Student: The target is a DUF3859 domain-containing protein from Rhodobacterales: MIRAALLATTALALPAAAQETSADLYINHALMAEVSYGLNCAVEIVGSLDAPGTERGRVDVFDTPPELSPLGQVVPALLGLGFGVRARAADGVSISGAIFHVIHPPFDGTGTTEQSWQASYTDKALSTHLYRFDFPYEAMTGTWVMEAVHEGELLYRIPFTVVPPEAYPGARELCDPEGLLSLNALPRHPA

The starting design is a 63-residue minibinder: MTELLKSIIKQAVEFAKENGKEYIIVYLPKELSKNGDILKKEGKEMGVEVMDTNVSQYYTFKL

Predicted complex (target, then binder):
Amino acid sequence: MIRAALLATTALALPAAAQETSADLYINHALMAEVSYGLNCAVEIVGSLDAPGTERGRVDVFDTPPELSPLGQVVPALLGLGFGVRARAADGVSISGAIFHVIHPPFDGTGTTEQSWQASYTDKALSTHLYRFDFPYEAMTGTWVMEAVHEGELLYRIPFTVVPPEAYPGARELCDPEGLLSLNALPRHPA
Amino acid sequence: MTELLKSIIKQAVEFAKENGKEYIIVYLPKELSKNGDILKKEGKEMGVEVMDTNVSQYYTFKL
């Protein structure tokens, strides 16, 4: 029956076991709160705009903001599917100038294994940072890791397993209310 | 890059007007994702309020 106080105290004092040598899930509870992670479907693209000079040539238009649903660490390799991390800073903490890192298997052609962007967190609002598979070369199966770092301090590390769609139960229903999505199933296709 | 962002803003306004919407959300691809501050500045100069959402790369454009 002994226990509870032991766990609470130990968890705050020693983050060392969750170090960088493994893809273990890590959350810096001194700096971060309400950390969740999961999938983001582009559930209803209502249009697109020309963006010449970009790799895709188009930008997508929505009438609702995206959400993380379902939560989890297993990701089907579907075009248009996003996944990521939603979090805020711990009470009384404000973080600006953090870097969000996405670490992934090498992309064909470029060999790229990492991409990064700026991130900020306040204790008053949740922020979500995502990676969306925009091209087939990005939808690499294997281990993906999302982590945020501020001034050398790890804020969180969330490993994901990206799998072929056929290995994900219900992959087709997951983000496809009409049965055919991300590419040609846009309700407002201007074509 | 500024020219591209202005073009996106112009098209977004036209799309919203043609579809009777007071605002829309636009996803900026990864190669444009660090231009959010510029996008807001250009929107303001064009009379369009561009706002962050709670999700990176997604911006609200209000007419």
């Amino acid at each position: 029956m002994i226990r509870a106080a032991l766990l609470a105290t130990t968890a705050l004092a020693l983050p060392a076991a969750a170090q960088e040598t493994s893809a273990d899930l890590y959350i810096n509870h001194a700096l971060m709160a309400e950390v969740s992670y999961g999938l983001n479907c582009a559930v209803e693209i209502v249009g697109s705009l020309d963006a010449p000079g970009t790799e895709r040539g188009r930008v997508d238009v929505f009438d609702t903001p995206p959400e993380l649903s379902p939560l989890g660490q297993v990701v089907p390799a579907l075009l248009g599917l996003g996944f990521g991390v939603r979090a805020r800073a711990a009470d009384g903490v404000s973080i600006s100038g953090a870097i969000f890192h996405v670490i992934h298997p090498p992309f064909d052609g470029t060999g790229t294994t990492e991409q990064s962007w700026q991130a900020s967190y306040t204790d008053k609002a949740l922020s979500t940072h995502l990676y969306r598979f925009d091209f087939p070369y990005e939808a690499m199966t294997g281990t993906w890791v999302m982590e945020a770092v501020h001034e050398g301090e790890l804020l969180y590390r969330i490993p994901f397993t990206v799998v072929p769609p056929e290995a994900y139960p219900g992959a087709r229903e997951l983000c496809d209310p009409e049965g055919l999505l991300s590419l040609n199933a846009l309700p407002r296709h201007p074509a | 890059m500024t020219e591209l962002l202005k073009s996106i803003i112009k098209q977004a306004v036209e799309f919203a007007k043609e579809n009777g919407k007071e605002y829309i959300i636009v996803y900026l691809p990864k190669e444009l994702s660090k231009n959010g501050d510029i996008l807001k500045k250009e929107g303001k100069e064009m009379g369009v309020e561009v706002m962050d959402t709670n999700v990176s790369q997604y911006y609200t454009f209000k007419l």

How does it sit on the target?

Tutor: The structures and the changes in binding are all predictions, with nothing measured. The binder's first strand pairs with the target backbone, I25 with target F62 and Y27 with target D60. Its first helix lays L4, I8, Q11 and F15 over a largely nonpolar surface. K30 forms salt bridges with target D134 and E138, while the loop from N54 to S56 follows the target strand around T128.

Student: What does the mutant P29I/E31A/V55Q/S56Q do?

Tutor: It scores below the start. At the beginning of the second helix, E31 touches target T54 and hydrogen-bonds to the backbone of target E55, and alanine does neither. Q55 loses valine's packing against target T128 and L130. I29 shifts from target V59 to T54 and R56, and Q56 reaches target F100 and W117, but these contacts apparently don't cover the losses.

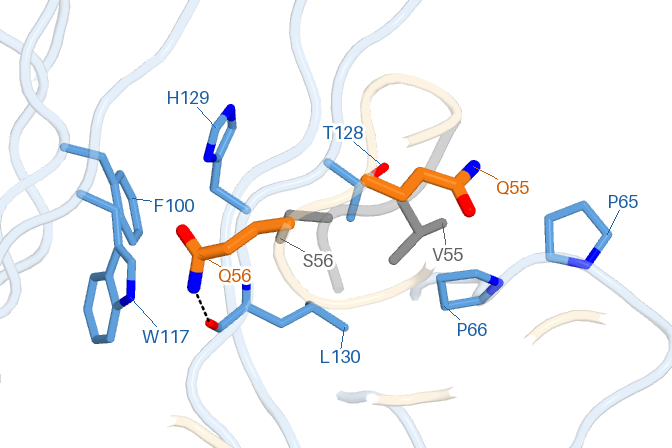
S56Q and V55Q beside target P66, W117, H129 and L130, with old side chains gray, new ones orange and target residues blue. The close-ups each come from a single predicted structure, whose polar contacts are dashed; the text goes by what most predictions agree on, which may be fewer bonds.

Student: What about L4Y/A12L, in the first helix?

Tutor: That is expected to reduce affinity greatly. Y4 adds hydrogen bonds to the target backbone at A51 and G53, and L12 presses against target L49, which alanine only grazes. However, Q11 loses its hold on target L49 and the D50 backbone, so the added bulk may displace the helix.

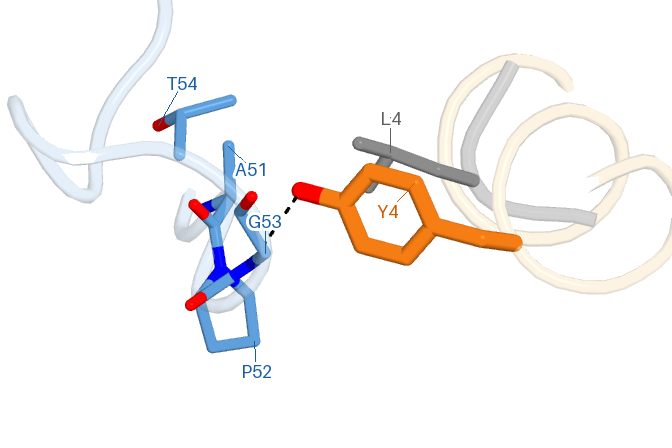
L4Y beside target A51, P52 and G53.

Student: And E31L/Y58W?

Tutor: This mutant scores below the start. In the third strand, W58 keeps tyrosine's contacts with target F62 and P66 and adds target L130. Leucine, though, cannot make E31's hydrogen bond and finds no lasting contact. Either edit could be responsible.

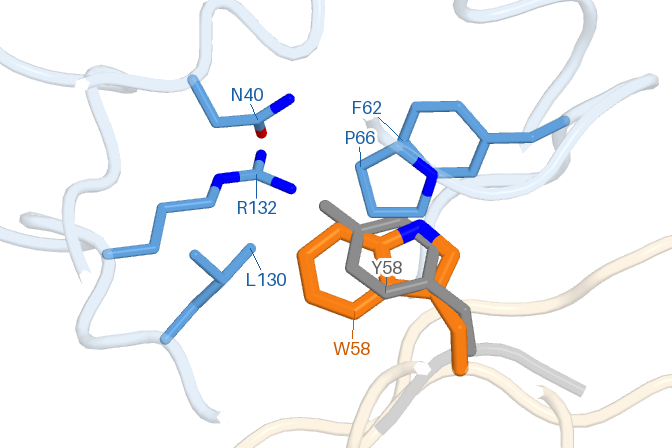
Y58W among target F62, P66 and L130.

Student: How does A12W/K30N fare?

Tutor: A large reduction in affinity is predicted. Short, neutral N30 still hydrogen-bonds to target E138, but gives up lysine's salt bridges and its contact with target W117. W12 reaches target V59 while F15 loses target V46, perhaps another sign of crowding.

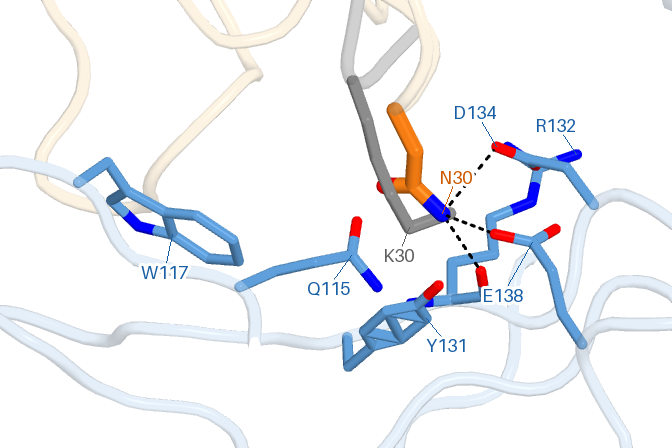
K30N near target W117, Y131, D134 and E138.

Student: What happens with A16M/N54G?

Tutor: It is expected to enhance affinity and becomes the best design so far. The contacts don't explain why. Position 16 has no stable target contact either way, and G54 keeps asparagine's backbone hydrogen bond to target T128. Glycine may let the loop bend more comfortably.

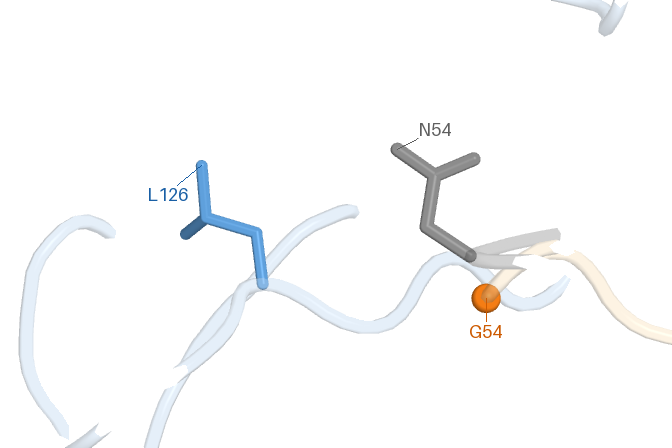
N54G next to target L126.

Student: Building on that, what about G54Y/Q57L?

Tutor: Predicted affinity is essentially unchanged, so neither edit is kept. L57 gains a contact with target W117, and Y54 retains the bond to target T128, which needs no particular side chain.

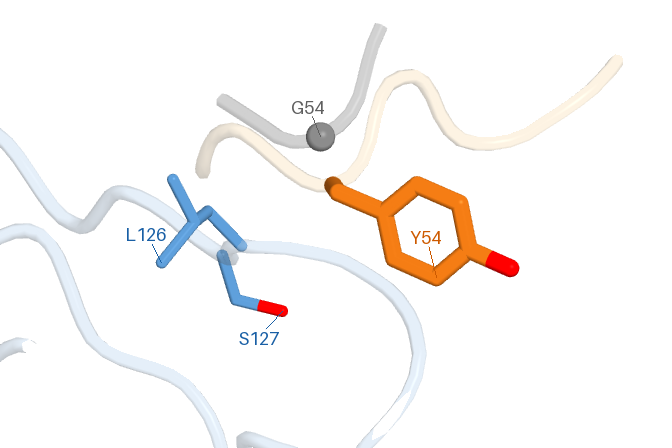
G54Y beside target L126 and S127.

Student: And I8K/E31N?

Tutor: It scores far below the best design so far. K8 adds contacts with target L49, A51 and the D50 backbone, but brings a charge onto a nonpolar patch, and L4, F15 and V26 each lose a contact there. N31, shorter than glutamate, no longer holds target T54 or E55.

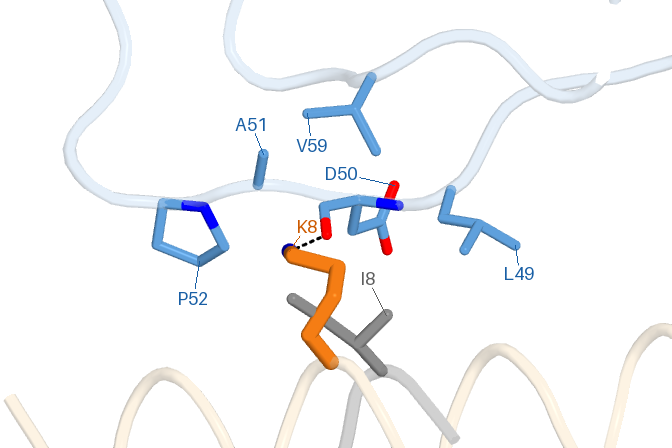
I8K among target L49, D50, A51 and V59.

Student: What does Q11E/A12E do?

Tutor: Affinity is expected to fall sharply. Glutamine's amide can donate a hydrogen bond to the backbone of target D50, whereas E11 cannot, and it only brushes that stretch. E12 sits beside target L49, V59 and V61, probably poor company for a charge.

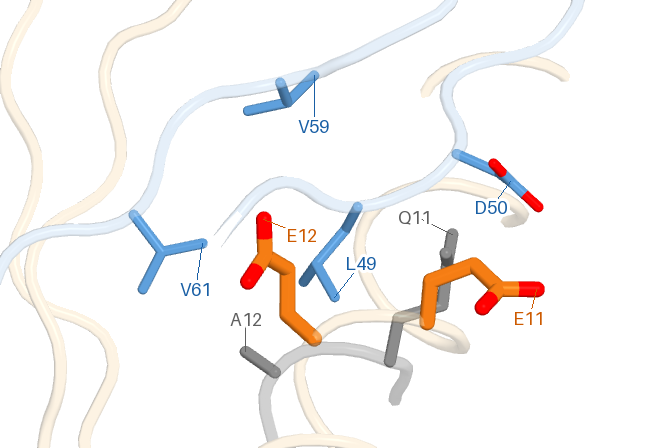
Q11E and A12E near target L49, D50, V59 and V61.

Student: How about A12Y/I25S?

Tutor: That scores far below the best design so far, and its placement is too uncertain to read new contacts. I25 normally lies against target F62, T64 and P65. Serine would offer much less nonpolar surface, and tyrosine might crowd position 12.

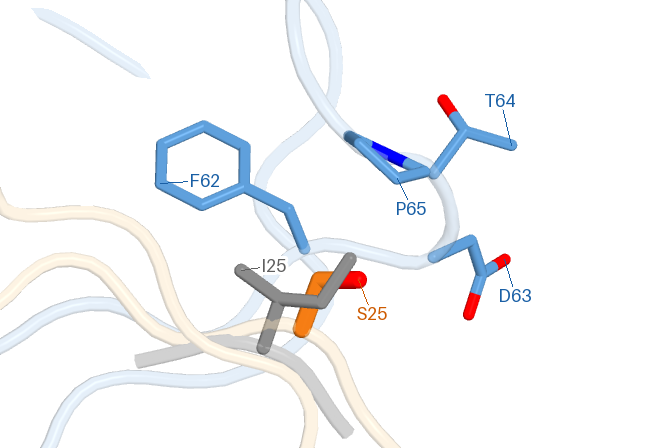
I25S with target F62, T64 and P65.

Student: What comes of L4E/Y27E/K40E/G54N?

Tutor: The combination is expected to reduce affinity. E27 keeps the strand pairing and forms a salt bridge with target R132, but loses the ring's packing on target F62 and sits near target D60 and D134, which probably repel it. E4 adds a bond to the backbone of target G53, E40 stays off the interface, and N54 keeps its backbone bond.

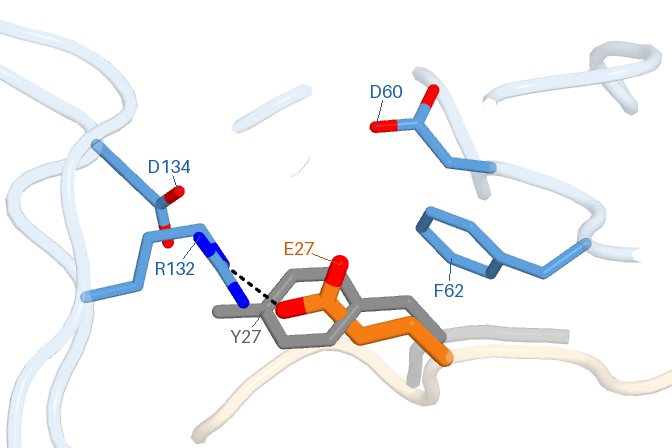
Y27E among target D60, F62, R132 and D134.

Student: And I24H/I25V, in the first strand?

Tutor: It scores below the best design so far, for no reason obvious from the contacts. Both positions keep their partners, and H24 adds hydrogen bonds to target D63 and the F62 backbone. Two isoleucines may simply bury more nonpolar surface.

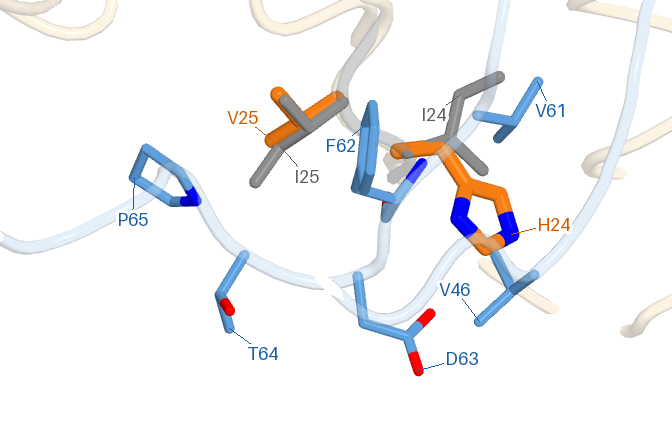
I25V and I24H along target V61, F62, D63 and P65.

Student: What about E31N/S56W?

Tutor: Predicted affinity drops greatly. N31 again loses target T54 and E55. W56 reaches target W117 but forfeits serine's hydrogen bond to the backbone of target L130, so both edits remove a polar link.

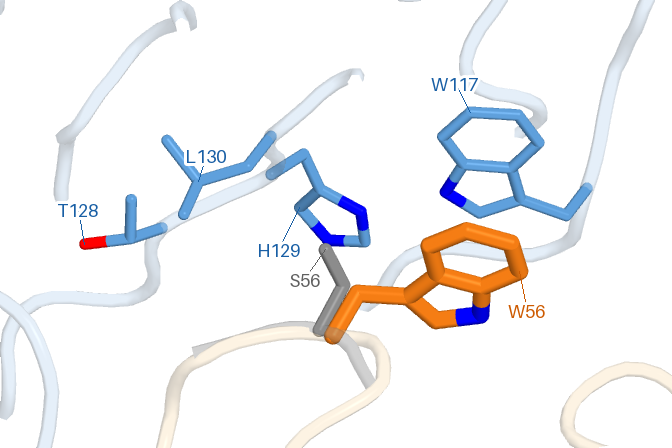
S56W beside target W117, H129 and L130.

Student: How does N35Y/I38E/V50I/L63I do?

Tutor: It scores above the best design so far, and all four edits carry forward. Positions 35 and 38 lie in the second helix, 50 in the second strand and 63 at the chain's end. None touches the target consistently, before or after, so any benefit may come through the binder's own fold.

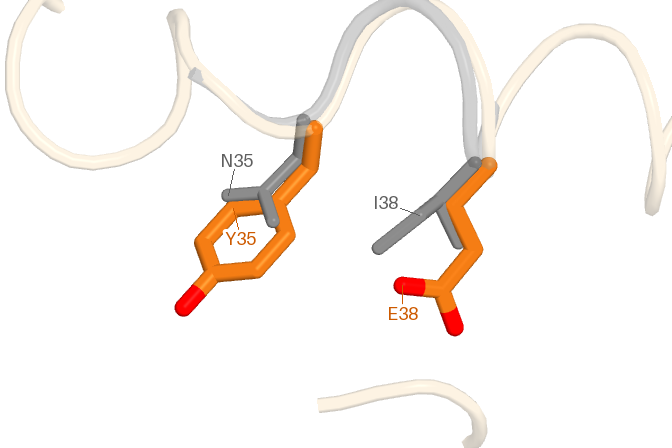
N35Y and I38E, with no target residue near enough to draw.

Student: And P29G/E49D?

Tutor: This is expected to enhance affinity, making it the best design so far. G29 gives up proline's contact with target V59, but neighbouring L28 now meets that valine, Y27 reaches target R56, and Q57 bonds to the backbone of target L130. A freer loop may settle better, although D49, off the interface, could also contribute.

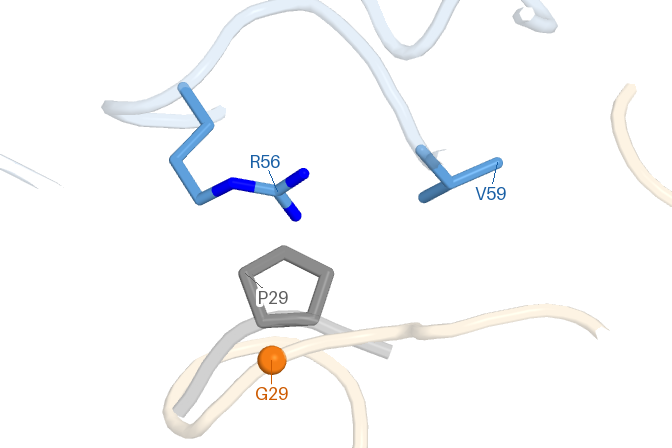
P29G near target R56 and V59.

Student: What does L28I/E31S/G54N/S56D do from there?

Tutor: It scores far lower. I28 only skims target V59, and S31 seems too short to hold target T54 and E55. N54 keeps its backbone bond. D56 hydrogen-bonds to target H129, but both it and Q57 lose their bonds to the backbone of target L130.

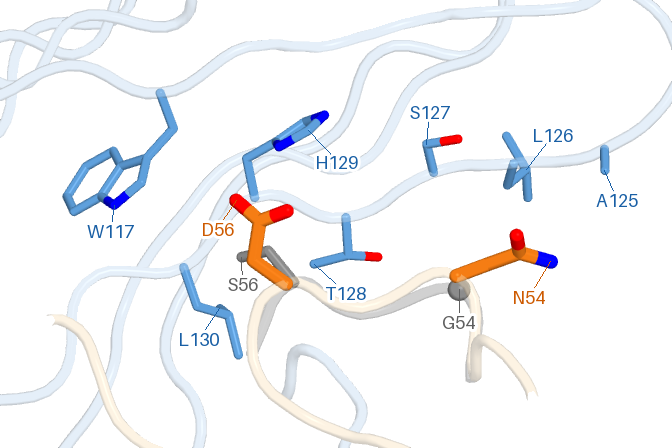
S56D and G54N along target S127, T128, H129 and L130.

Student: What about V26Y/Y27T/K30V/S56K?

Tutor: A steep reduction in affinity is expected, and no reliable binding arrangement emerges. The edits replace the valine against target V59, the ring against target F62, the salt-bridging lysine and the hydrogen-bonding serine. Their separate costs can't be told apart.

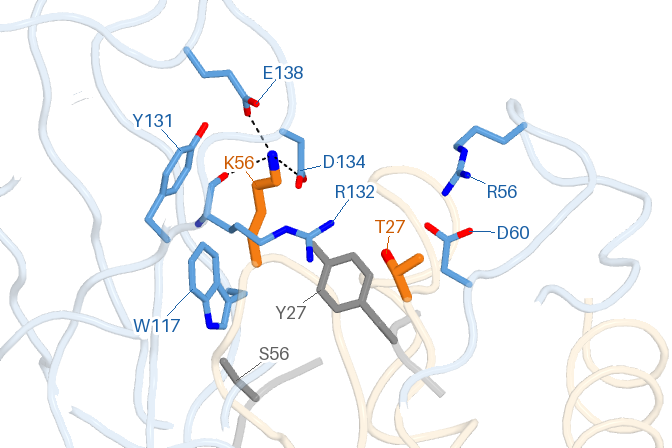
Y27T and S56K with target D60, W117, R132 and D134.

Student: And E31Q/Y58M?

Tutor: It scores below the best design so far. Q31 preserves glutamate's contacts, while M58 keeps target F62 and P66 but loses target L130. That suggests a ring fills this site better, though the lost charge at 31 may matter too.

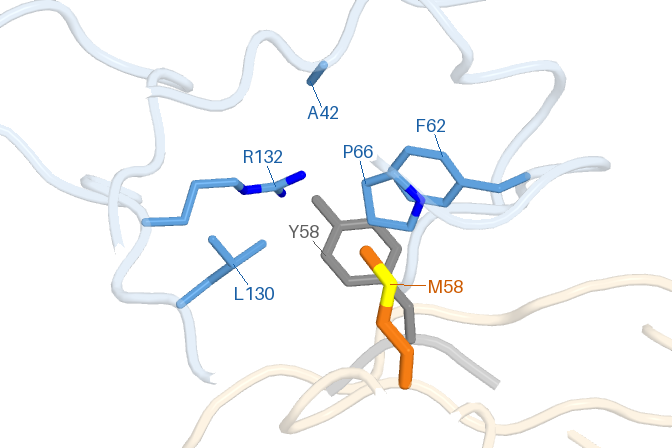
Y58M among target F62, P66 and L130.

Student: Which design is best overall?

Tutor: The one carrying A16M/P29G/N35Y/I38E/E49D/V50I/N54G/L63I, which scores far above the start and has a confidently predicted interface: MTELLKSIIKQAVEFMKENGKEYIIVYLGKELSKYGDELKKEGKEMGVDIMDTGVSQYYTFKI

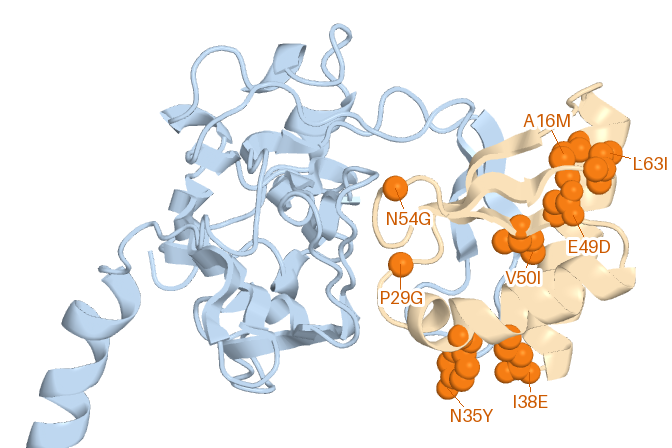
The final complex, with the target pale blue, the binder pale orange and side chains that differ from the start as orange spheres.

Student: So what does this target want from a binder?

Tutor: The predictions favor backbone pairing with target D60, F62 and T128, supported by nonpolar side chains at binder positions 24 to 26, 28 and 55, and tyrosines at 27 and 58 against target F62. They favor a first helix offering L4 and F15 for packing, a hydrogen-bond donor at Q11 and a small residue at 12. They also favor K30 beside target D134 and E138, E31 reaching the backbone of target E55, and a compact S56 bonding to that of target L130.

They disfavor mutants with bulk at 12, charge at 8, 11 or 12, an acid at 27, or replacements at 30, 31 or 56. Since edits always come in groups, each of these preferences is an inference. The mutants that score higher leave the main interface side chains intact, and change loop residues to glycine or alter positions away from the target.